# Antibody Fv variants against a DUF4160 domain-containing protein

The target is a bacterial DUF4160 domain-containing protein: MPTVLKIDGFRFFFFSDEHNPVHIHVEKGDGYMRVELETLKVTNKQKFTKNDEKKIMSIIKEHHEKLIGAWNEYFNQ

Starting Fv: VH: EVQLVQSGAEVKKPGASVKVSCKASGYFLIDAFHHWVRQAPGQGLEWIGYIDLVEGVTTYRRKFQGRVTMTADTSTSTVYMELSSLRSEDTAVYYCARNLDGQPALGYWGQGTLVTVSS VL: DVQVTQSPSSLSASVGDRVTITCRSSQSLSSPYFIIEFSWYLHKPGKAPQLLIYEASSRASGVPDRFSGSGSGTDFTLTISSLQPEDFATYYCQQSGGTPFTFGQGTKVEIK

Structure prediction before any mutation:
Amino acid sequence: MPTVLKIDGFRFFFFSDEHNPVHIHVEKGDGYMRVELETLKVTNKQKFTKNDEKKIMSIIKEHHEKLIGAWNEYFNQ
Amino acid sequence: EVQLVQSGAEVKKPGASVKVSCKASGYFLIDAFHHWVRQAPGQGLEWIGYIDLVEGVTTYRRKFQGRVTMTADTSTSTVYMELSSLRSEDTAVYYCARNLDGQPALGYWGQGTLVTVSS
Amino acid sequence: DVQVTQSPSSLSASVGDRVTITCRSSQSLSSPYFIIEFSWYLHKPGKAPQLLIYEASSRASGVPDRFSGSGSGTDFTLTISSLQPEDFATYYCQQSGGTPFTFGQGTKVEIK
Repeated sequence: MPTVLKIDGFRFFFFSDEHNPVHIHVEKGDGYMRVELETLKVTNKQKFTKNDEKKIMSIIKEHHEKLIGAWNEYFNQ
Repeated sequence: EVQLVQSGAEVKKPGASVKVSCKASGYFLIDAFHHWVRQAPGQGLEWIGYIDLVEGVTTYRRKFQGRVTMTADTSTSTVYMELSSLRSEDTAVYYCARNLDGQPALGYWGQGTLVTVSS
Repeated sequence: DVQVTQSPSSLSASVGDRVTITCRSSQSLSSPYFIIEFSWYLHKPGKAPQLLIYEASSRASGVPDRFSGSGSGTDFTLTISSLQPEDFATYYCQQSGGTPFTFGQGTKVEIK
């Protein structure tokens, strides 16, 4: 599971056998979230607060090109 | 305190199956990735695969694809690995392991389970 | 798949010696997009493997500071600055940036 970012204790990563649509997995402690990168839709969330979600979405928007580039490098080789 | 406690040694004949258990304590199974790694006599460590319970993902090394199945029971905090169509070269110590928090490195290990496959 | 080749296969050393073990990956593990996921383990007969180093250079909790890791790209190194009697073991490197996770073949460290 390659890690793209570690920011404010959040880890942003992919599973090895991901599928479209393009998405990112986020964890911190026991918290987990999955976000579709083109729509910014949260498709799974566990144990993150609303404040955590706001921070995560802010980081995703700030680093969006990197996250998309990482997906394309890892899966589209 | 994180602990992984595995089931006891097994002796099997070629063609049989074995199911090794790994009971976790000190955390919830859903909060970690669980891996299986084996070591055959005189050989190095060999990664078999992992299971993730949040997304329901299993990933196996290609050589085990079709012979290995990884499952979990959250009510008993136990993960399992079943290896079928056993051969003598499957004789090994089998370890369960889980990731260190926030990364894929294997920070916690079970004590190992010897599986012996002989005629 | 990423292959990891470990060197040497074995070595003999005395207590207090500086020991260096190297691993080379078949593909660069450095990327503008990904954190380097490279780790080192210690394994003694009859015991579970023990994580020493993760992310190429970070020591796991409880690991003495005589153990250090370094490297990037294809070349990674574990150094034991002053070998102790309890450091008799086989050492394994591992890449975990992508599946399958792959281990080096191991380096057996023996005391003279």

All structures and outcomes here are a structural model's predictions, plausible but not verified by experiment.

## CDR-L3 and CDR-H2

Trial 1 makes the change L:G97H (H: and L: mark the binder's heavy and light chains, each numbered sequentially; target residues have no prefix). This CDR-L3 glycine only grazes M1, P2 and Y74. The variant is predicted to bind more tightly than the start and becomes the reference, on which further changes are built. Histidine rests against Y74 and hydrogen-bonds to it through its own backbone, probably filling space that glycine leaves empty.

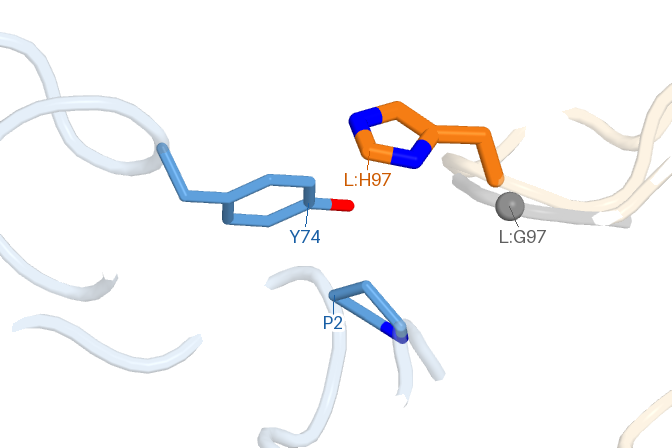
L:G97H beside P2 and Y74, with the old side chain gray, the new one orange and target residues blue. These views use one predicted model apiece and draw its polar contacts as dashes; the text goes by what most predictions agree on, which may be fewer bonds.

Trial 2, L:H97F, exchanges that ring against Y74 for a nonpolar one. Predicted binding is unchanged, so histidine stays. Phenylalanine keeps the Y74 contacts, touches P2 and adds a backbone hydrogen bond with M1. Either ring seems to suit the site.

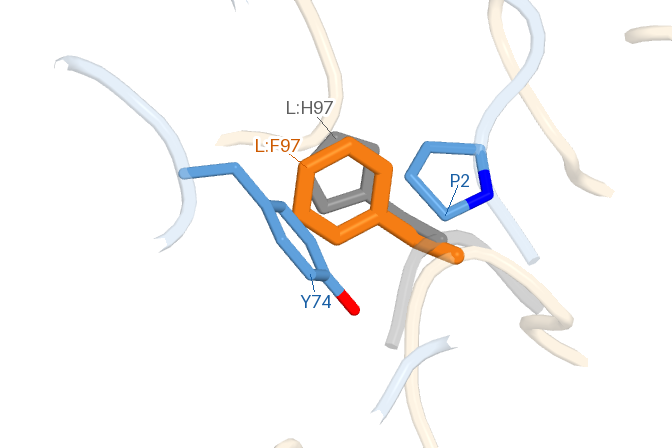
L:H97F with P2 and Y74.

Trial 3 tests H:E55Y/L:H97V. In CDR-H2, the glutamate lies against F15, H25 and Y32 and hydrogen-bonds to Y32 and N44, while the histidine contacts Y74. The pair is strongly disfavored by the calculation and dropped. The model cannot place this variant reliably, so there are no contacts to explain the result or apportion it between the changes.

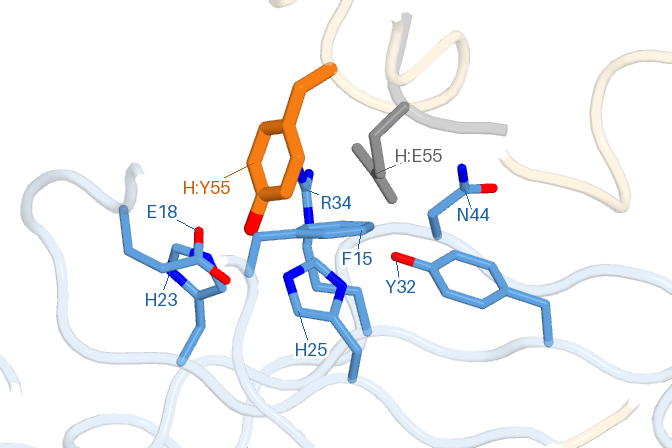
H:E55Y among target residues including F15, H25, Y32, R34 and N44.

## Around the target's N-terminus

Trial 4, H:F33P/L:F34V, replaces two phenylalanines. H:F33 in CDR-H1 touches M1, F13 and F15, and L:F34 in CDR-L1 sits among P2, V4, F14, A70 and Y74. Predicted binding is reduced, and neither change is kept. Proline reaches only M1, and valine only P2. Lost hydrophobic contact is a likely cause, and proline may also strain its loop, but the two changes cannot be judged separately.

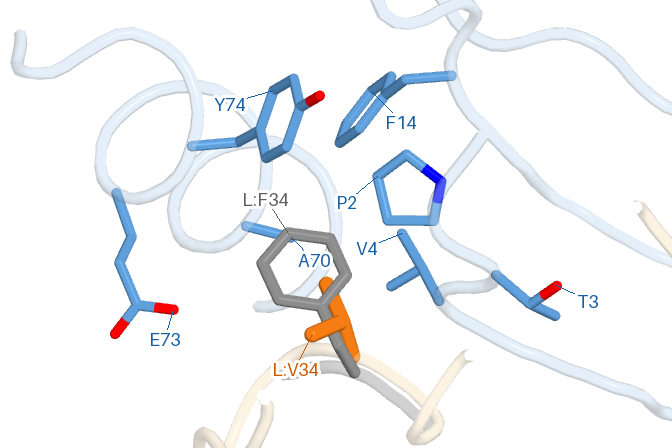
L:F34V with P2, V4, F14, A70 and Y74.

Trial 5 is L:F34Y/L:E55D, which adds a hydroxyl to the ring by P2 and Y74 and shortens the CDR-L2 acid that pairs with K6. The calculation has no clear preference, and the reference stands. Tyrosine keeps most of the packing and hydrogen-bonds to the backbones of A70 and Y74, while aspartate preserves the salt bridge. Both appear to retain the chemistry their sites use.

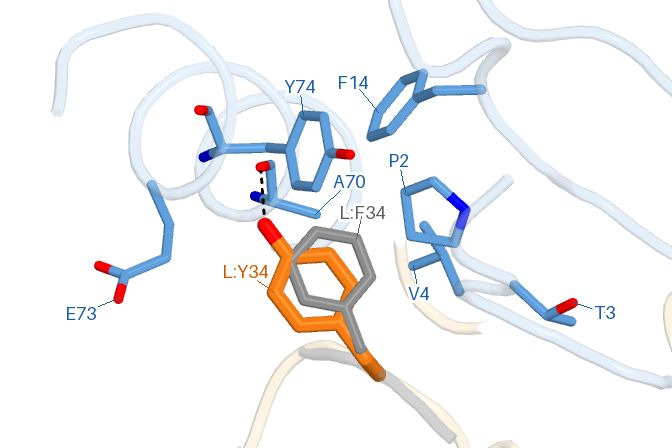
L:F34Y with P2, V4, A70, E73 and Y74.

Trial 6 combines H:G102D/L:H97W. The CDR-H3 glycine makes a backbone hydrogen bond to K6, and the histidine leans on Y74. Predicted binding is about the same, so the pair is not adopted. Tryptophan behaves much as phenylalanine does. Aspartate trades the K6 bond for contacts with R11, K28 and the G29 backbone, but repulsion from nearby E27 may offset them.

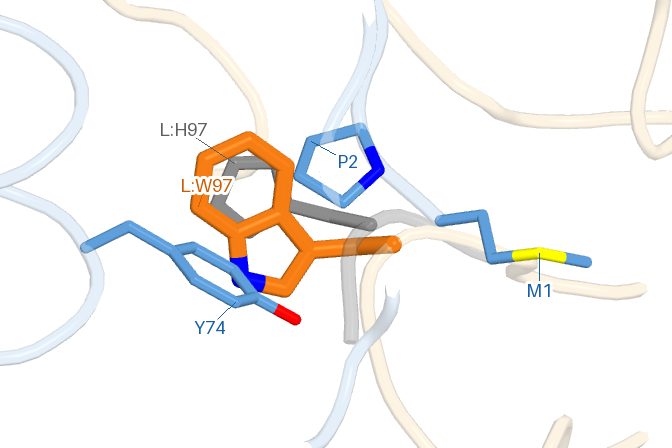
L:H97W with M1, P2 and Y74.

Trial 7, H:Y50A/H:Q103R, alters a CDR-H2 tyrosine that touches M1 and a CDR-H3 glutamine that skims K6 and R11. This variant is predicted to bind more weakly and is set aside. Alanine makes no lasting contact, arginine puts a positive charge near K6, and H:G102 loses its bond to that lysine. Repulsion, lost packing or both could be responsible.

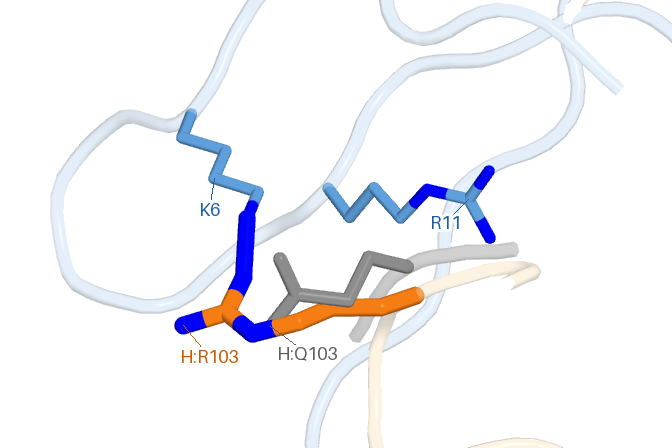
H:Q103R with K6 and R11.

## The target's strands and helical face

Trial 8, H:E55D, shortens the acid that contacts F15, H25, Y32 and N44. Predicted binding is reduced, so glutamate remains. Aspartate still hydrogen-bonds to Y32 and N44 and forms a salt bridge with R34, but no longer packs against F15, H25 or Y32. Glutamate's extra methylene probably matters because it lets the side chain lie along these rings.

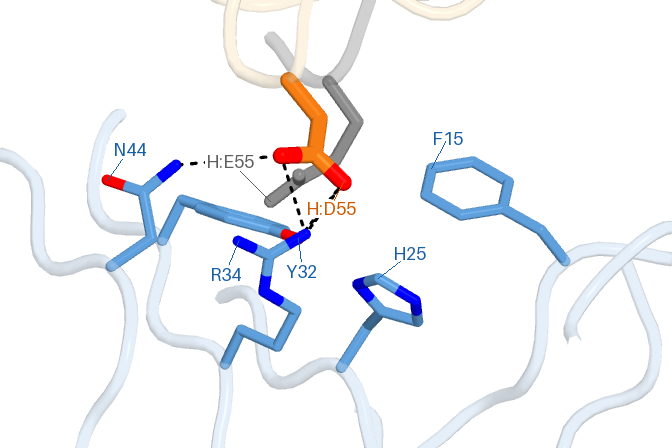
H:E55D with F15, H25, Y32, R34 and N44.

Trial 9 tests H:G102Q/L:I35Q. The glycine bonds to K6, while the CDR-L1 isoleucine touches T3 and K6 and pairs backbone to backbone with T3. With predicted binding unchanged, the reference holds. H:Q102 exchanges the K6 bond for bonds to the G9 and E27 backbones and contact with R11. L:Q35 keeps T3 but loses K6, so gains and losses may cancel.

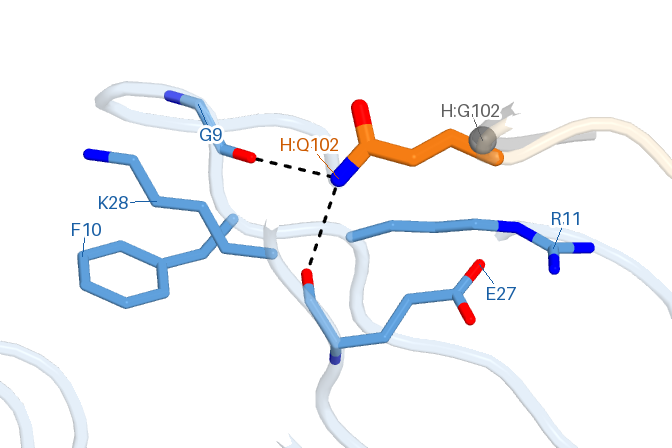
H:G102Q with G9, R11 and E27.

Trial 10, L:Y33V, replaces a CDR-L1 tyrosine lying across the helical residues K66, G69, A70 and E73. The calculation disfavors the change, and tyrosine stays. Valine reaches only A70. A broad ring likely covers the shallow surface around G69 better than a short, branched side chain can.

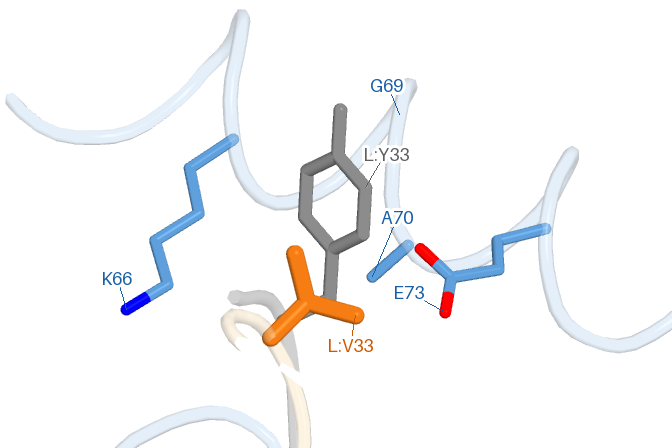
L:Y33V with K66, G69, A70 and E73.

## The target's loops

Trial 11 makes H:D31T/L:G98R. The CDR-H1 aspartate sits against D30, and the CDR-L3 glycine has only marginal contact with S16 and Y74. Predicted binding is improved, and both changes enter the reference. Threonine keeps the D30 contact without a negative charge, while arginine lies along Y74 and hydrogen-bonds to its backbone. Relief of repulsion and added contact are both plausible, and this trial cannot separate them.

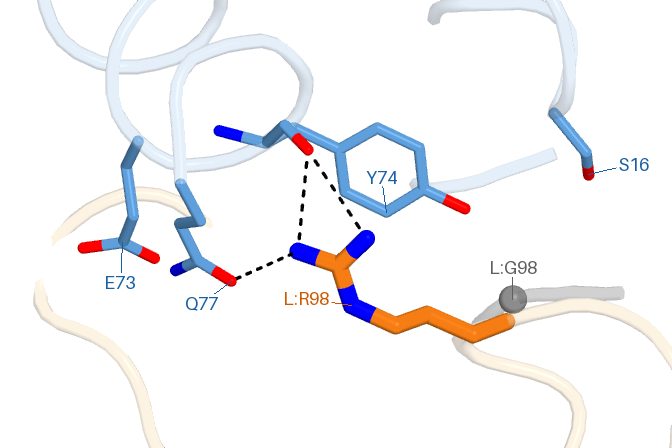
L:G98R with S16, E73, Y74 and Q77.

Trial 12, H:F28T/H:F33Q, makes two CDR-H1 positions polar. H:F28 brushes D30 and K47, and H:F33 touches M1, F13 and F15. The variant is neither favored nor disfavored by the calculation and is not carried forward. Threonine has no persistent contact, but glutamine still reaches M1 and F15, suggesting that H:33 can do without a ring.

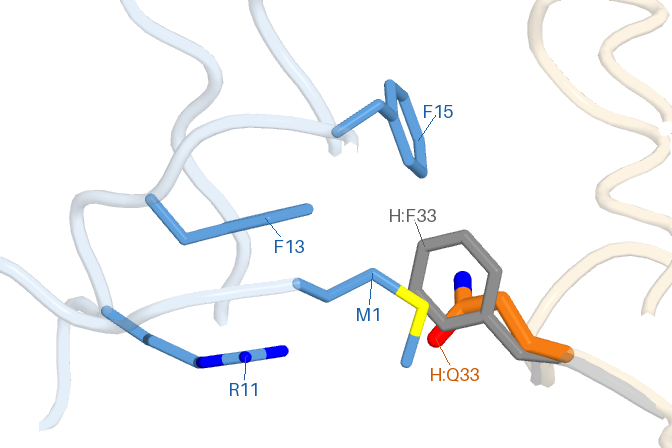
H:F33Q with M1, R11, F13 and F15.

Trial 13, H:Y50Q, returns to the tyrosine against M1. Predicted binding stays level, and the reference is retained. Glutamine hardly reaches M1, so that contact seems dispensable. This points toward the arginine as the liability in trial 7, although alanine may carry a cost that glutamine does not.

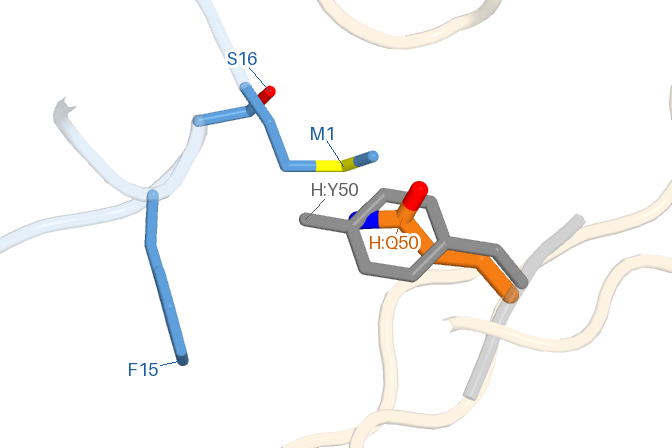
H:Y50Q with M1, F15 and S16.

## Around K6 and F15

Trial 14, H:Q103S, shortens the glutamine at the fringe of K6 and R11. The change is favored by the calculation and joins the reference. Serine only grazes R11, and L:E37 gains a hydrogen bond to the T3 backbone. Serine's own contacts do not explain the gain, though a smaller residue may let neighboring loops settle.

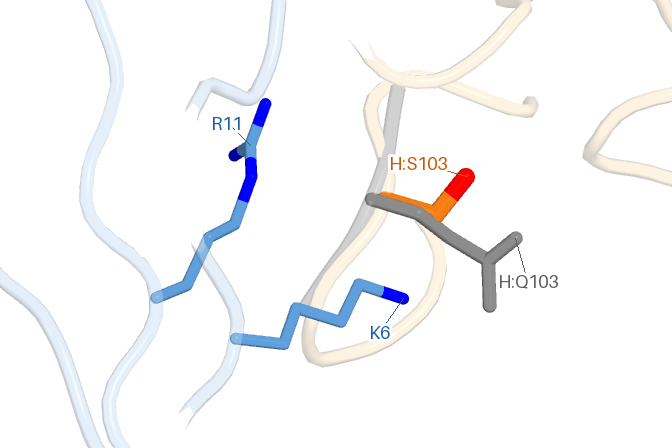
H:Q103S with K6 and R11.

Trial 15, L:I35L, moves the branch point of the side chain touching T3 and K6. Predicted binding is essentially the same, and isoleucine is kept. Leucine reproduces these contacts and the backbone bond with T3, which appears insensitive to the side chains tried.

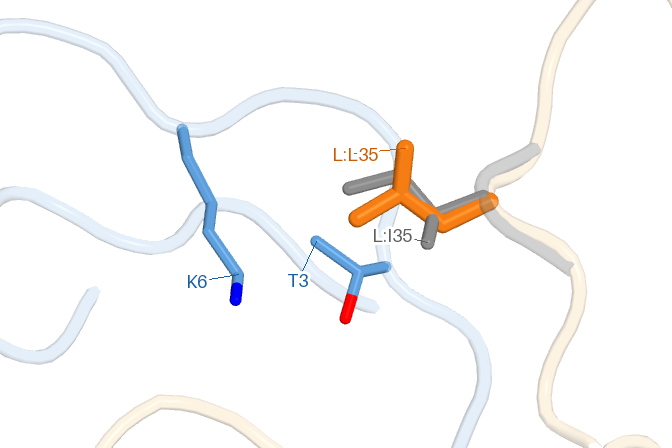
L:I35L with T3 and K6.

Trial 16 combines H:V54G/L:T99F. The CDR-H2 valine rests on Y32, and the CDR-L3 threonine on S16. The variant is predicted to bind far more weakly and is discarded. Glycine loses Y32 but makes a backbone bond to N44, while phenylalanine contacts M1 and S16. These contacts do not account for so large a drop. A looser CDR-H2 or crowding near S16 might contribute.

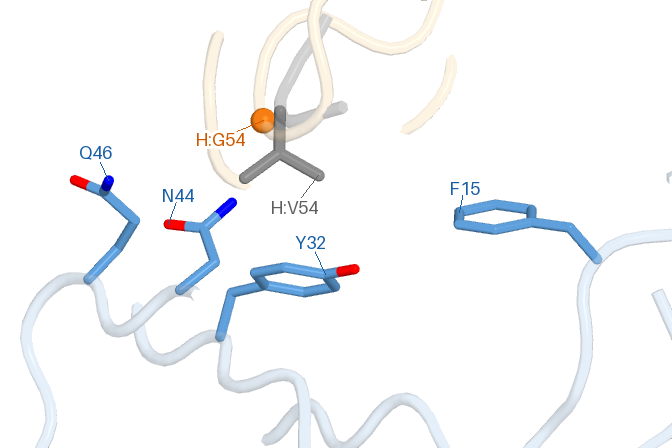
H:V54G with F15, Y32, N44 and Q46.

Trial 17 tests H:D52I/H:G102Y. The CDR-H2 aspartate lies against F15, and the glycine offers only its backbone bond to K6. The pair is predicted to bind more tightly and becomes the reference. Isoleucine gives F15 a nonpolar partner. Tyrosine spreads over K6, G9, F10 and R11 and, unlike aspartate or glutamine here, preserves the K6 bond. Either change, or both, could supply the gain.

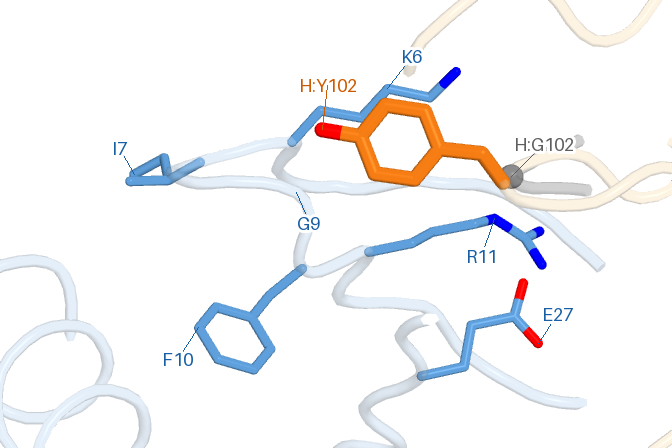
H:G102Y with K6, G9, F10 and R11.

## The whole interface

The best design overall carries H:D31T/H:D52I/H:G102Y/H:Q103S/L:G97H/L:G98R. Its interface is confidently modelled, and it is predicted to bind far more tightly than the start.

Final Fv: VH: EVQLVQSGAEVKKPGASVKVSCKASGYFLITAFHHWVRQAPGQGLEWIGYIILVEGVTTYRRKFQGRVTMTADTSTSTVYMELSSLRSEDTAVYYCARNLDYSPALGYWGQGTLVTVSS VL: DVQVTQSPSSLSASVGDRVTITCRSSQSLSSPYFIIEFSWYLHKPGKAPQLLIYEASSRASGVPDRFSGSGSGTDFTLTISSLQPEDFATYYCQQSHRTPFTFGQGTKVEIK

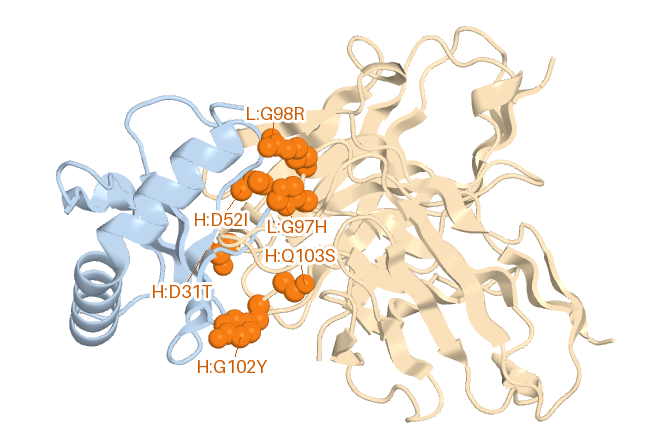
The final complex, with the target pale blue, the binder pale orange and side chains that differ from the start as orange spheres.

The predictions favor aromatic cover for the target's helical face: tyrosine at L:33, probably phenylalanine or tyrosine at L:34, and a ring at L:97 against Y74. On the strands, they favor glutamate at H:55, which both packs and hydrogen-bonds, and a small, neutral serine at H:103. Other preferences rest on paired changes: threonine at H:31 with arginine at L:98, and isoleucine at H:52 with tyrosine at H:102. Either acid at L:55 can pair with K6, while H:33, H:50 and L:35 appear to tolerate glutamine.

The calculation argues against shortening L:Y33 or H:E55. With less certainty, because the changes come in pairs, it also disfavors positive charge at H:103, proline at H:33, valine at L:34, and especially the combinations H:E55Y/L:H97V and H:V54G/L:T99F.